Engineer: The target is a GmrSD restriction endonucleases N-terminal domain-containing protein from Cyanophyceae, with this sequence: MRSQLEQITLQDRNAAEMEIRDNRQQINYDTKQYPVEILVQKYMEGIDDDTNKLFIPDYQREMTWDEARQSKFIESVILGLPIPYLFVADLGDDENDESRLEIVDGAERIRTLTRFVNNELTLSGLKKLEHLNGFKFSDLLMPRQRHFNRTTLRVIQLSKTANEEFRRDLFERLQSF

The starting design is a 68-residue minibinder: SAPLRLFEALARAYLAFKTIYDAEGRGYAPPDASPREQRRARRELRRSMSPALRRALELYARVRSLLQ

Where does it sit?

Analyst: Its first helix lies across target Ile27, Phe87, Val104 and Leu158, reaching the charged Glu102 and Arg167. All three binder helices meet a target loop carrying Asp58, Tyr59 and Gln60. Nothing is measured in a lab: the structures and each replacement's effect are computed predictions.

Engineer: Each trial alters the best binder so far, the parent sequence. What happens with Ala11Ile and Ser48Asn?

Analyst: Ala11, in the first helix, rests against target Ile27, Phe87 and Leu158, while the loop residue Ser48 has no lasting contact. The variant ranks higher and becomes the parent sequence. Ile11 keeps those partners and adds target Tyr29, and Asn48 stays off the interface. Fuller hydrophobic packing is the likely reason, though neither replacement is tested alone.

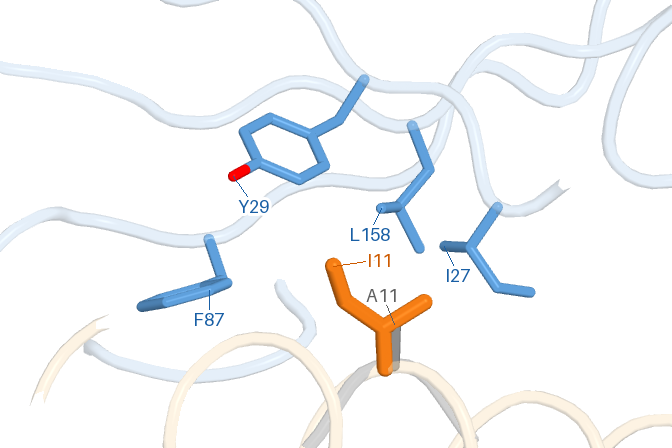
Ala11Ile, with the old side chain gray, the new one orange, and target Ile27, Tyr29, Phe87 and Leu158 blue. Throughout, dashed lines are the polar contacts of just the one model drawn; the text goes by what most predictions agree on, which may be fewer bonds.

Engineer: What about Phe17Tyr, Ile20Phe and Arg43Glu?

Analyst: In the first helix, Phe17 meets target Tyr59 and Ile20 meets target Leu174. Arg43, in the second, grazes target Asp58. Predicted affinity falls sharply, and the binder has no reliable placement. Added bulk or a new acid near target Asp58 could be responsible, but there are no dependable contacts to judge by.

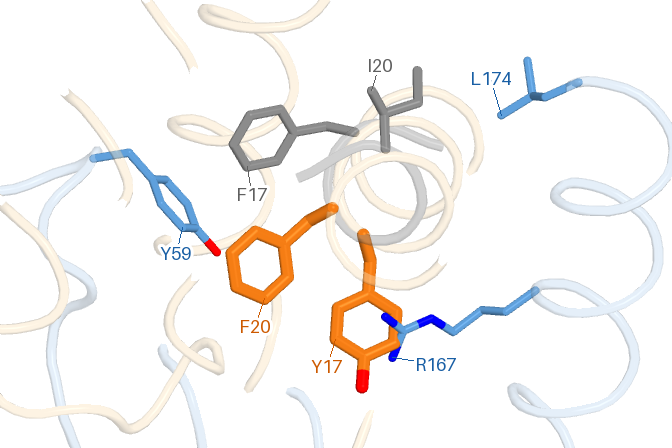
Phe17Tyr and Ile20Phe overlaid on the parent sequence's pose, with target Tyr59, Arg167 and Leu174.

Engineer: And Ala16Met with Ile20Thr?

Analyst: Ala16 brushes target Phe166 and Leu170, and Ile20 lies against target Leu174. The ranking hardly moves, so the parent sequence stays. Met16 settles on target Leu170, Thr20 makes no stable contact, and binder Tyr14 loses target Leu158. Either these contacts matter little or the gain offsets the losses.

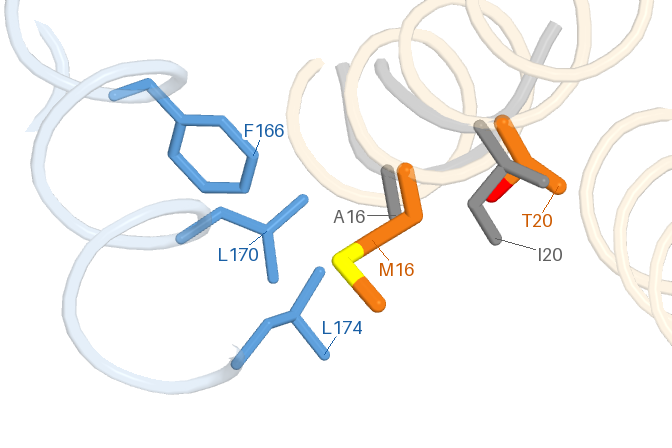
Ala16Met and Ile20Thr beside target Phe166, Leu170 and Leu174.

Engineer: How do Leu4Glu, Glu8Gln and Arg46Leu fare?

Analyst: Early in the first helix, Leu4 just reaches target Tyr29 and Glu8 has no regular partner. Arg46, in the second helix, lies on target Asp58 and Tyr59 and hydrogen-bonds to the former's backbone. This trial scores above the parent sequence, and all three replacements carry forward.

Glu4 hydrogen-bonds to target Tyr29, and Gln8 to the backbone of target Ile27. Leu46 keeps the packing, although both it and binder Tyr21 now lack hydrogen bonds to target Asp58. The new bonds may outweigh those losses, but the credit cannot be divided.

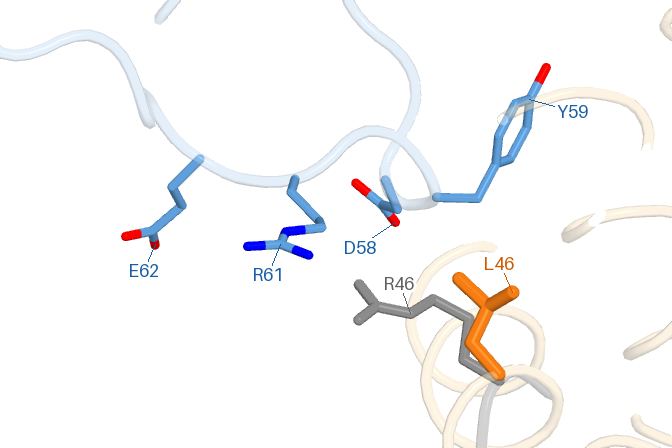
Arg46Leu with target Asp58, Tyr59, Arg61 and Glu62.

Engineer: What do Tyr21Asn and Leu57Ile do?

Analyst: Tyr21 leans on target Tyr59, which Leu57 skims from the third helix. The pair ranks far lower. Both new residues scarcely reach that ring, the binder shifts, and its Gln8 loses the bond to target Ile27. The large Tyr21 side chain may help hold the binder in position.

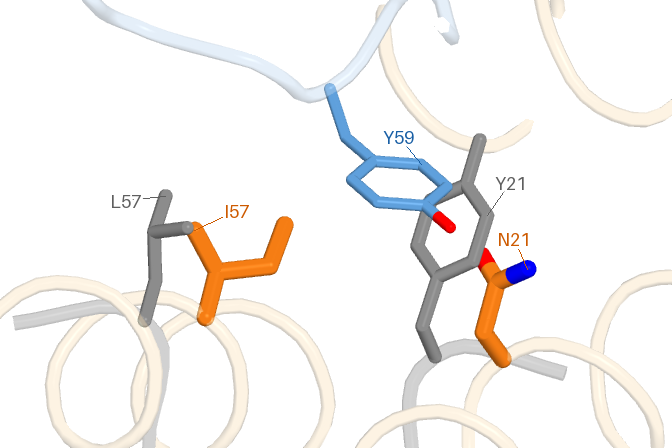
Tyr21Asn and Leu57Ile around target Tyr59.

Engineer: Suppose the second helix takes Arg39Met and Arg43Ser.

Analyst: Arg39 has only glancing contact with target Asp50, as does Arg43 with target Asp58. Predicted affinity is about unchanged, and neither replacement is kept. Met39 rests on target Asp58, while Ser43 has no steady partner. These arginines seem to contribute little.

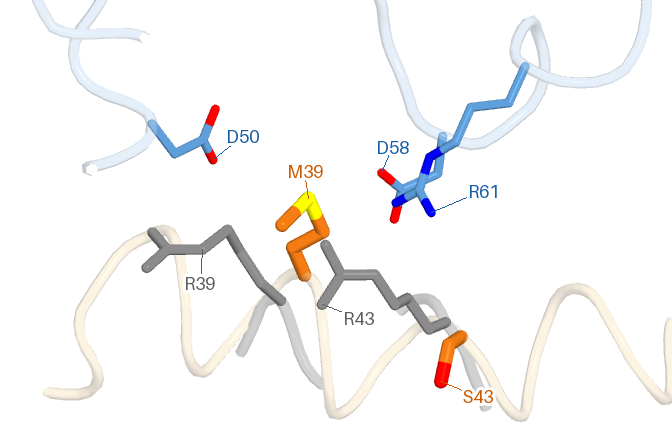
Arg39Met and Arg43Ser near target Asp50, Asp58 and Arg61.

Engineer: What comes of Phe7Leu with Ile11Phe?

Analyst: Phe7 covers target Tyr85, Phe87 and Ile156, and Ile11 contacts target Ile27, Tyr29 and Leu158. The variant scores level with the parent sequence, which stays. Leu7 trades target Tyr85 for Tyr29, and Phe11 extends to target Val104 and Ile156. This hydrophobic surface apparently tolerates moving the ring one helical turn along.

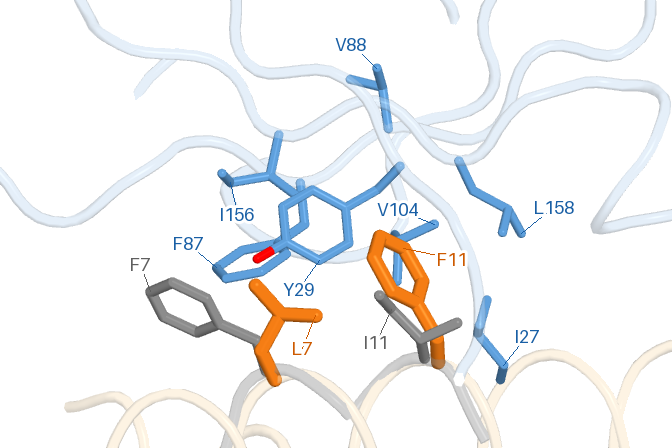
Ile11Phe and Phe7Leu among target Ile27, Tyr29, Phe87, Val104, Ile156 and Leu158.

Engineer: And Lys18Glu with Thr19Glu?

Analyst: Lys18 forms a salt bridge with target Glu102, and Thr19 sits against target Leu170. The pair is expected to hurt badly, and no trustworthy binding arrangement emerges. Glu18 probably turns attraction to target Glu102 into repulsion, while Glu19 may put a charge against a nonpolar neighbor.

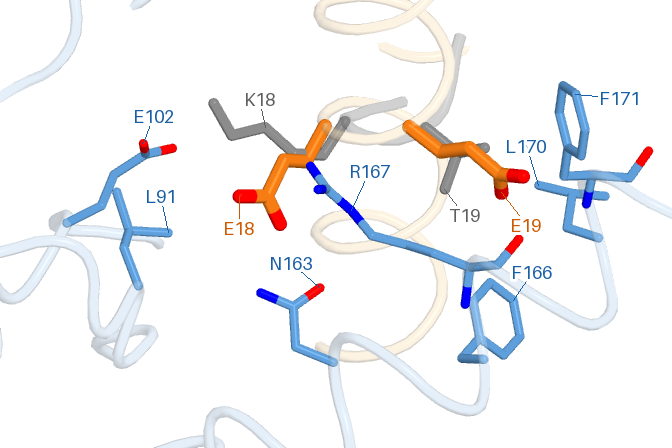
Lys18Glu and Thr19Glu overlaid on the parent sequence's pose, with target Glu102, Arg167 and Leu170.

Engineer: How about Pro3Thr and Gly25Leu?

Analyst: Pro3 and Gly25 lie at opposite ends of the first helix, neither in steady contact with the target. Predicted affinity rises, making this the parent sequence. The new residues also stay off the target, but binder Arg42 gains salt bridges to target Asp50 and Asp58, and binder Leu57 closes on target Tyr59. Replacing proline and glycine might steady the helix, though direct contacts don't explain the gain.

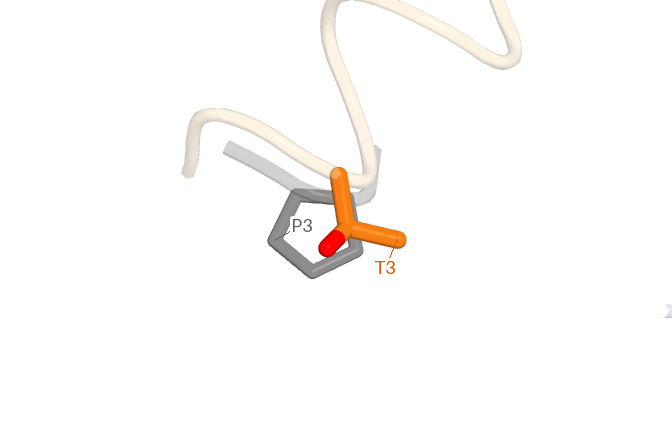
Pro3Thr, with no target residue close enough to draw.

Engineer: What follows from Ala16Phe, Lys18Tyr and Tyr21Ile?

Analyst: Ala16 lightly touches target Phe166 and Leu170, Lys18 pairs with target Glu102, and Tyr21 contacts target Tyr59. This scores far below the parent sequence. Phe16 reaches target Leu170, and Tyr18 swaps the salt bridge for a hydrogen bond. Ile21 leaves the target, and binder Arg42 loses both bridges. Losing charge pairs and the ring at position 21 plausibly outweighs the new packing.

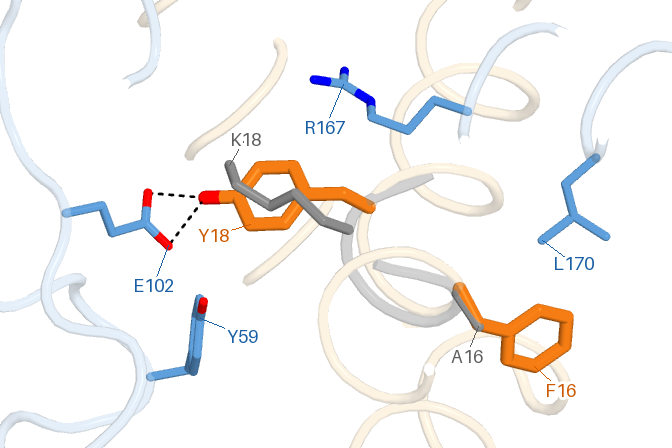
Lys18Tyr and Ala16Phe with target Tyr59, Glu102, Arg167 and Leu170.

Engineer: Where does Tyr14Ala with Ala16Arg land?

Analyst: Tyr14, midway along the first helix, nestles among target Ala89, Glu102, Val104 and Leu158 and hydrogen-bonds to that glutamate. Ala16 skims target Phe166 and Leu170. The variant ranks much lower, with no dependable pose. Alanine offers neither ring nor hydroxyl, so it probably leaves a gap, though Arg16 may contribute.

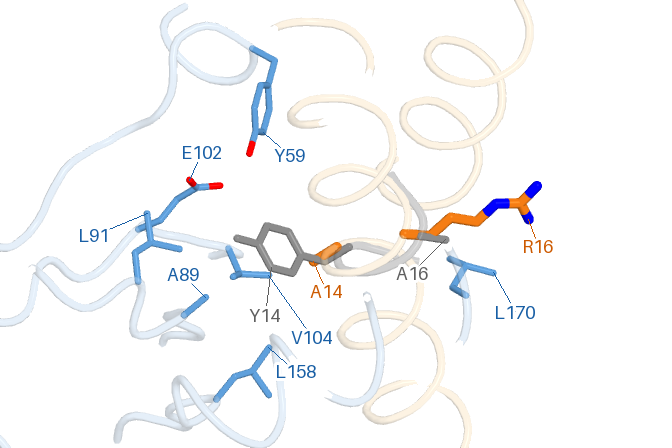
Tyr14Ala and Ala16Arg overlaid on the parent sequence's pose, with target Ala89, Glu102, Val104, Leu158 and Leu170.

Engineer: And Tyr14Leu paired with Arg12Met?

Analyst: Tyr14 occupies that same pocket, while Arg12 lies along target Ile27 and hydrogen-bonds to the backbone of target Gln25. Predicted affinity falls steeply, and the binder's position is uncertain. Hydrophobicity alone may not suffice at position 14, but both replacements remove hydrogen-bonding groups, so either could matter.

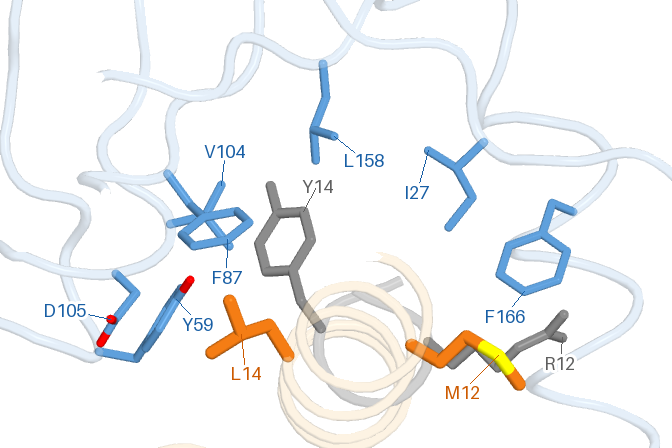
Tyr14Leu and Arg12Met with target Ile27, Phe87, Val104 and Leu158.

Engineer: What is the effect of Phe17Val and Thr19Phe?

Analyst: Phe17 touches target Tyr59, and Thr19 touches target Leu170. The trial ranks about the same and is not carried forward. Val17 still reaches target Tyr59, and Phe19 lies against target Arg167 instead. In this pairing, at least, position 17 seems not to need a ring.

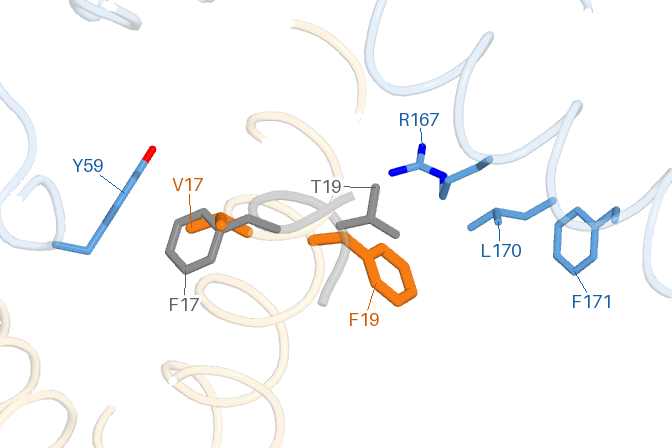
Thr19Phe and Phe17Val beside target Tyr59, Arg167, Leu170 and Phe171.

Engineer: How do Leu15Trp and Tyr60Ile compare?

Analyst: Leu15 sits among target Ile27, Leu158, Asn163, Phe166 and Arg167. Tyr60, in the third helix, contacts target Tyr59 and Val104, hydrogen-bonding to target Gln60 and the Val104 backbone. Together the replacements are expected to hurt greatly. Trp15 keeps most neighbors and hydrogen-bonds to target Asn163, but Ile60 holds no contact. The lost tyrosine is the likelier cause, although tryptophan's bulk cannot be excluded.

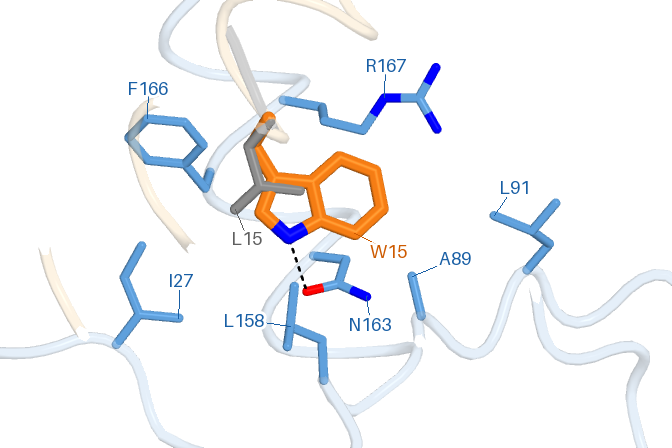
Leu15Trp among target Ile27, Ala89, Leu158, Asn163, Phe166 and Arg167.

Engineer: What about Lys18Leu and Leu46Phe?

Analyst: Lys18 bridges to target Glu102, and Leu46 rests on target Asp58. The result ranks lower. Leu18 now meets target Arg167, Phe46 meets target Tyr59, and binder Arg42 and Arg64 each lose a salt bridge. Every variant lacking Lys18 scores below its parent sequence, suggesting that its charge matters, though it never changes alone.

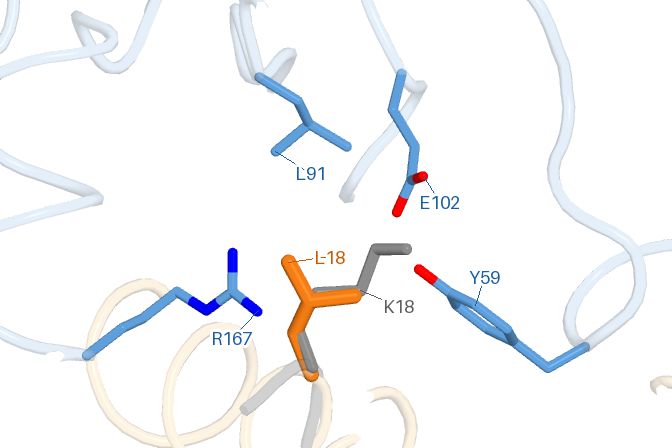
Lys18Leu with target Tyr59, Leu91, Glu102 and Arg167.

Engineer: Take Leu10Met, Arg12Glu and Tyr14Asp together.

Analyst: Leu10 lies on target Phe87 and Val104, Arg12 bonds to the target Gln25 backbone, and Tyr14 fills its pocket beside target Glu102. Predicted affinity falls a long way, leaving no credible placement. Asp14 would bring a short acid to a largely hydrophobic pocket that already holds one, a likely penalty whatever the other replacements do.

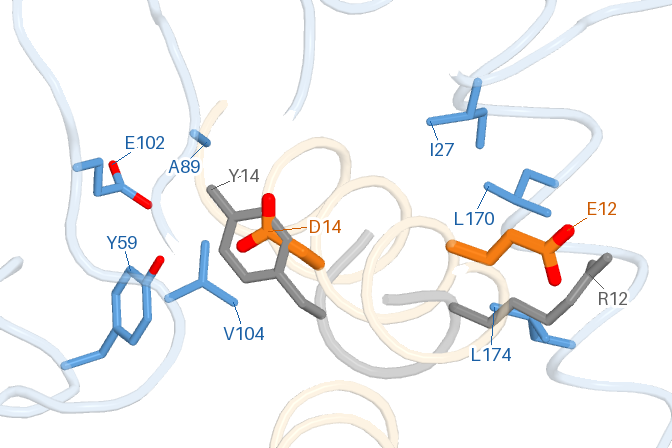
Tyr14Asp and Arg12Glu with target Ile27, Ala89, Glu102 and Val104.

Engineer: And Asp22Glu with Arg64Leu?

Analyst: Asp22, in the first helix, pairs with target Arg167. Arg64, in the third, lies against target Gln60 and bridges to target Asp105. The variant scores below the parent sequence. Glu22 only grazes its partner despite keeping the charge, and Leu64 touches target Asp105 with no charge to offer. The two lost salt bridges are a plausible cause.

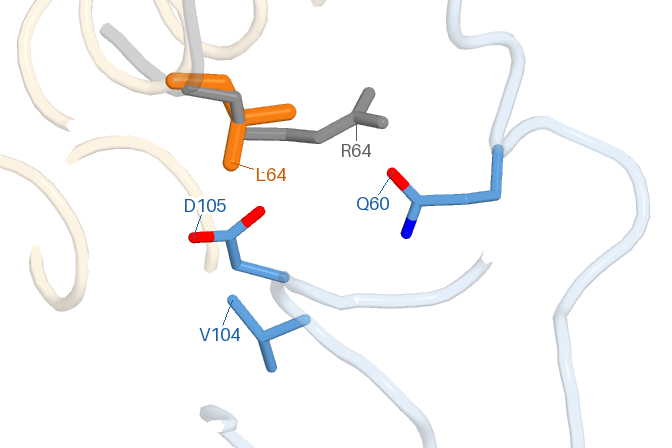
Arg64Leu beside target Gln60, Val104 and Asp105.

Engineer: Which design ranks highest overall?

Analyst: The one carrying Pro3Thr, Leu4Glu, Glu8Gln, Ala11Ile, Gly25Leu, Arg46Leu and Ser48Asn. It ranks far higher than the start, and its interface is predicted with confidence. Its sequence is: SATERLFQALIRAYLAFKTIYDAELRGYAPPDASPREQRRARRELLRNMSPALRRALELYARVRSLLQ

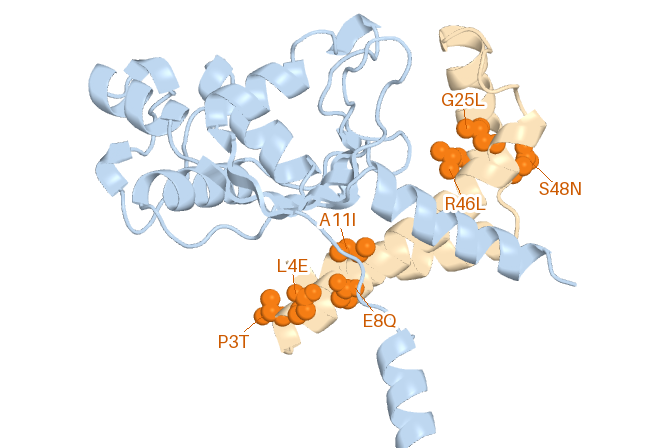
The whole final complex, with the target pale blue, the binder pale orange, and side chains that differ from the start as orange spheres.

Engineer: So what does this target want from a binder?

Analyst: The predictions favor a hydrophobic face on the first helix, made of Phe7, Leu10, Ile11 and Leu15, over target Ile27, Phe87, Val104 and Leu158. They favor tyrosines at binder positions 14 and 60, where the ring packs and the hydroxyl can hydrogen-bond, and at 21, against target Tyr59.

Around that core they favor complementary charges: binder Lys18 with target Glu102, binder Asp22 with target Arg167, binder Arg64 with target Asp105, and binder Arg42 with target Asp50 and Asp58. The best design also has hydrogen-bonding side chains at positions 4 and 8 and leucine at 46. Binder positions 16, 17, 19, 20, 39 and 43 accept some variation, as do 7 and 11 together.

Because the replacements come in groups, single-position lessons remain inferences. Still, the predictions argue against shrinking those three tyrosines, giving up the salt bridges, or placing an acid opposite target Glu102.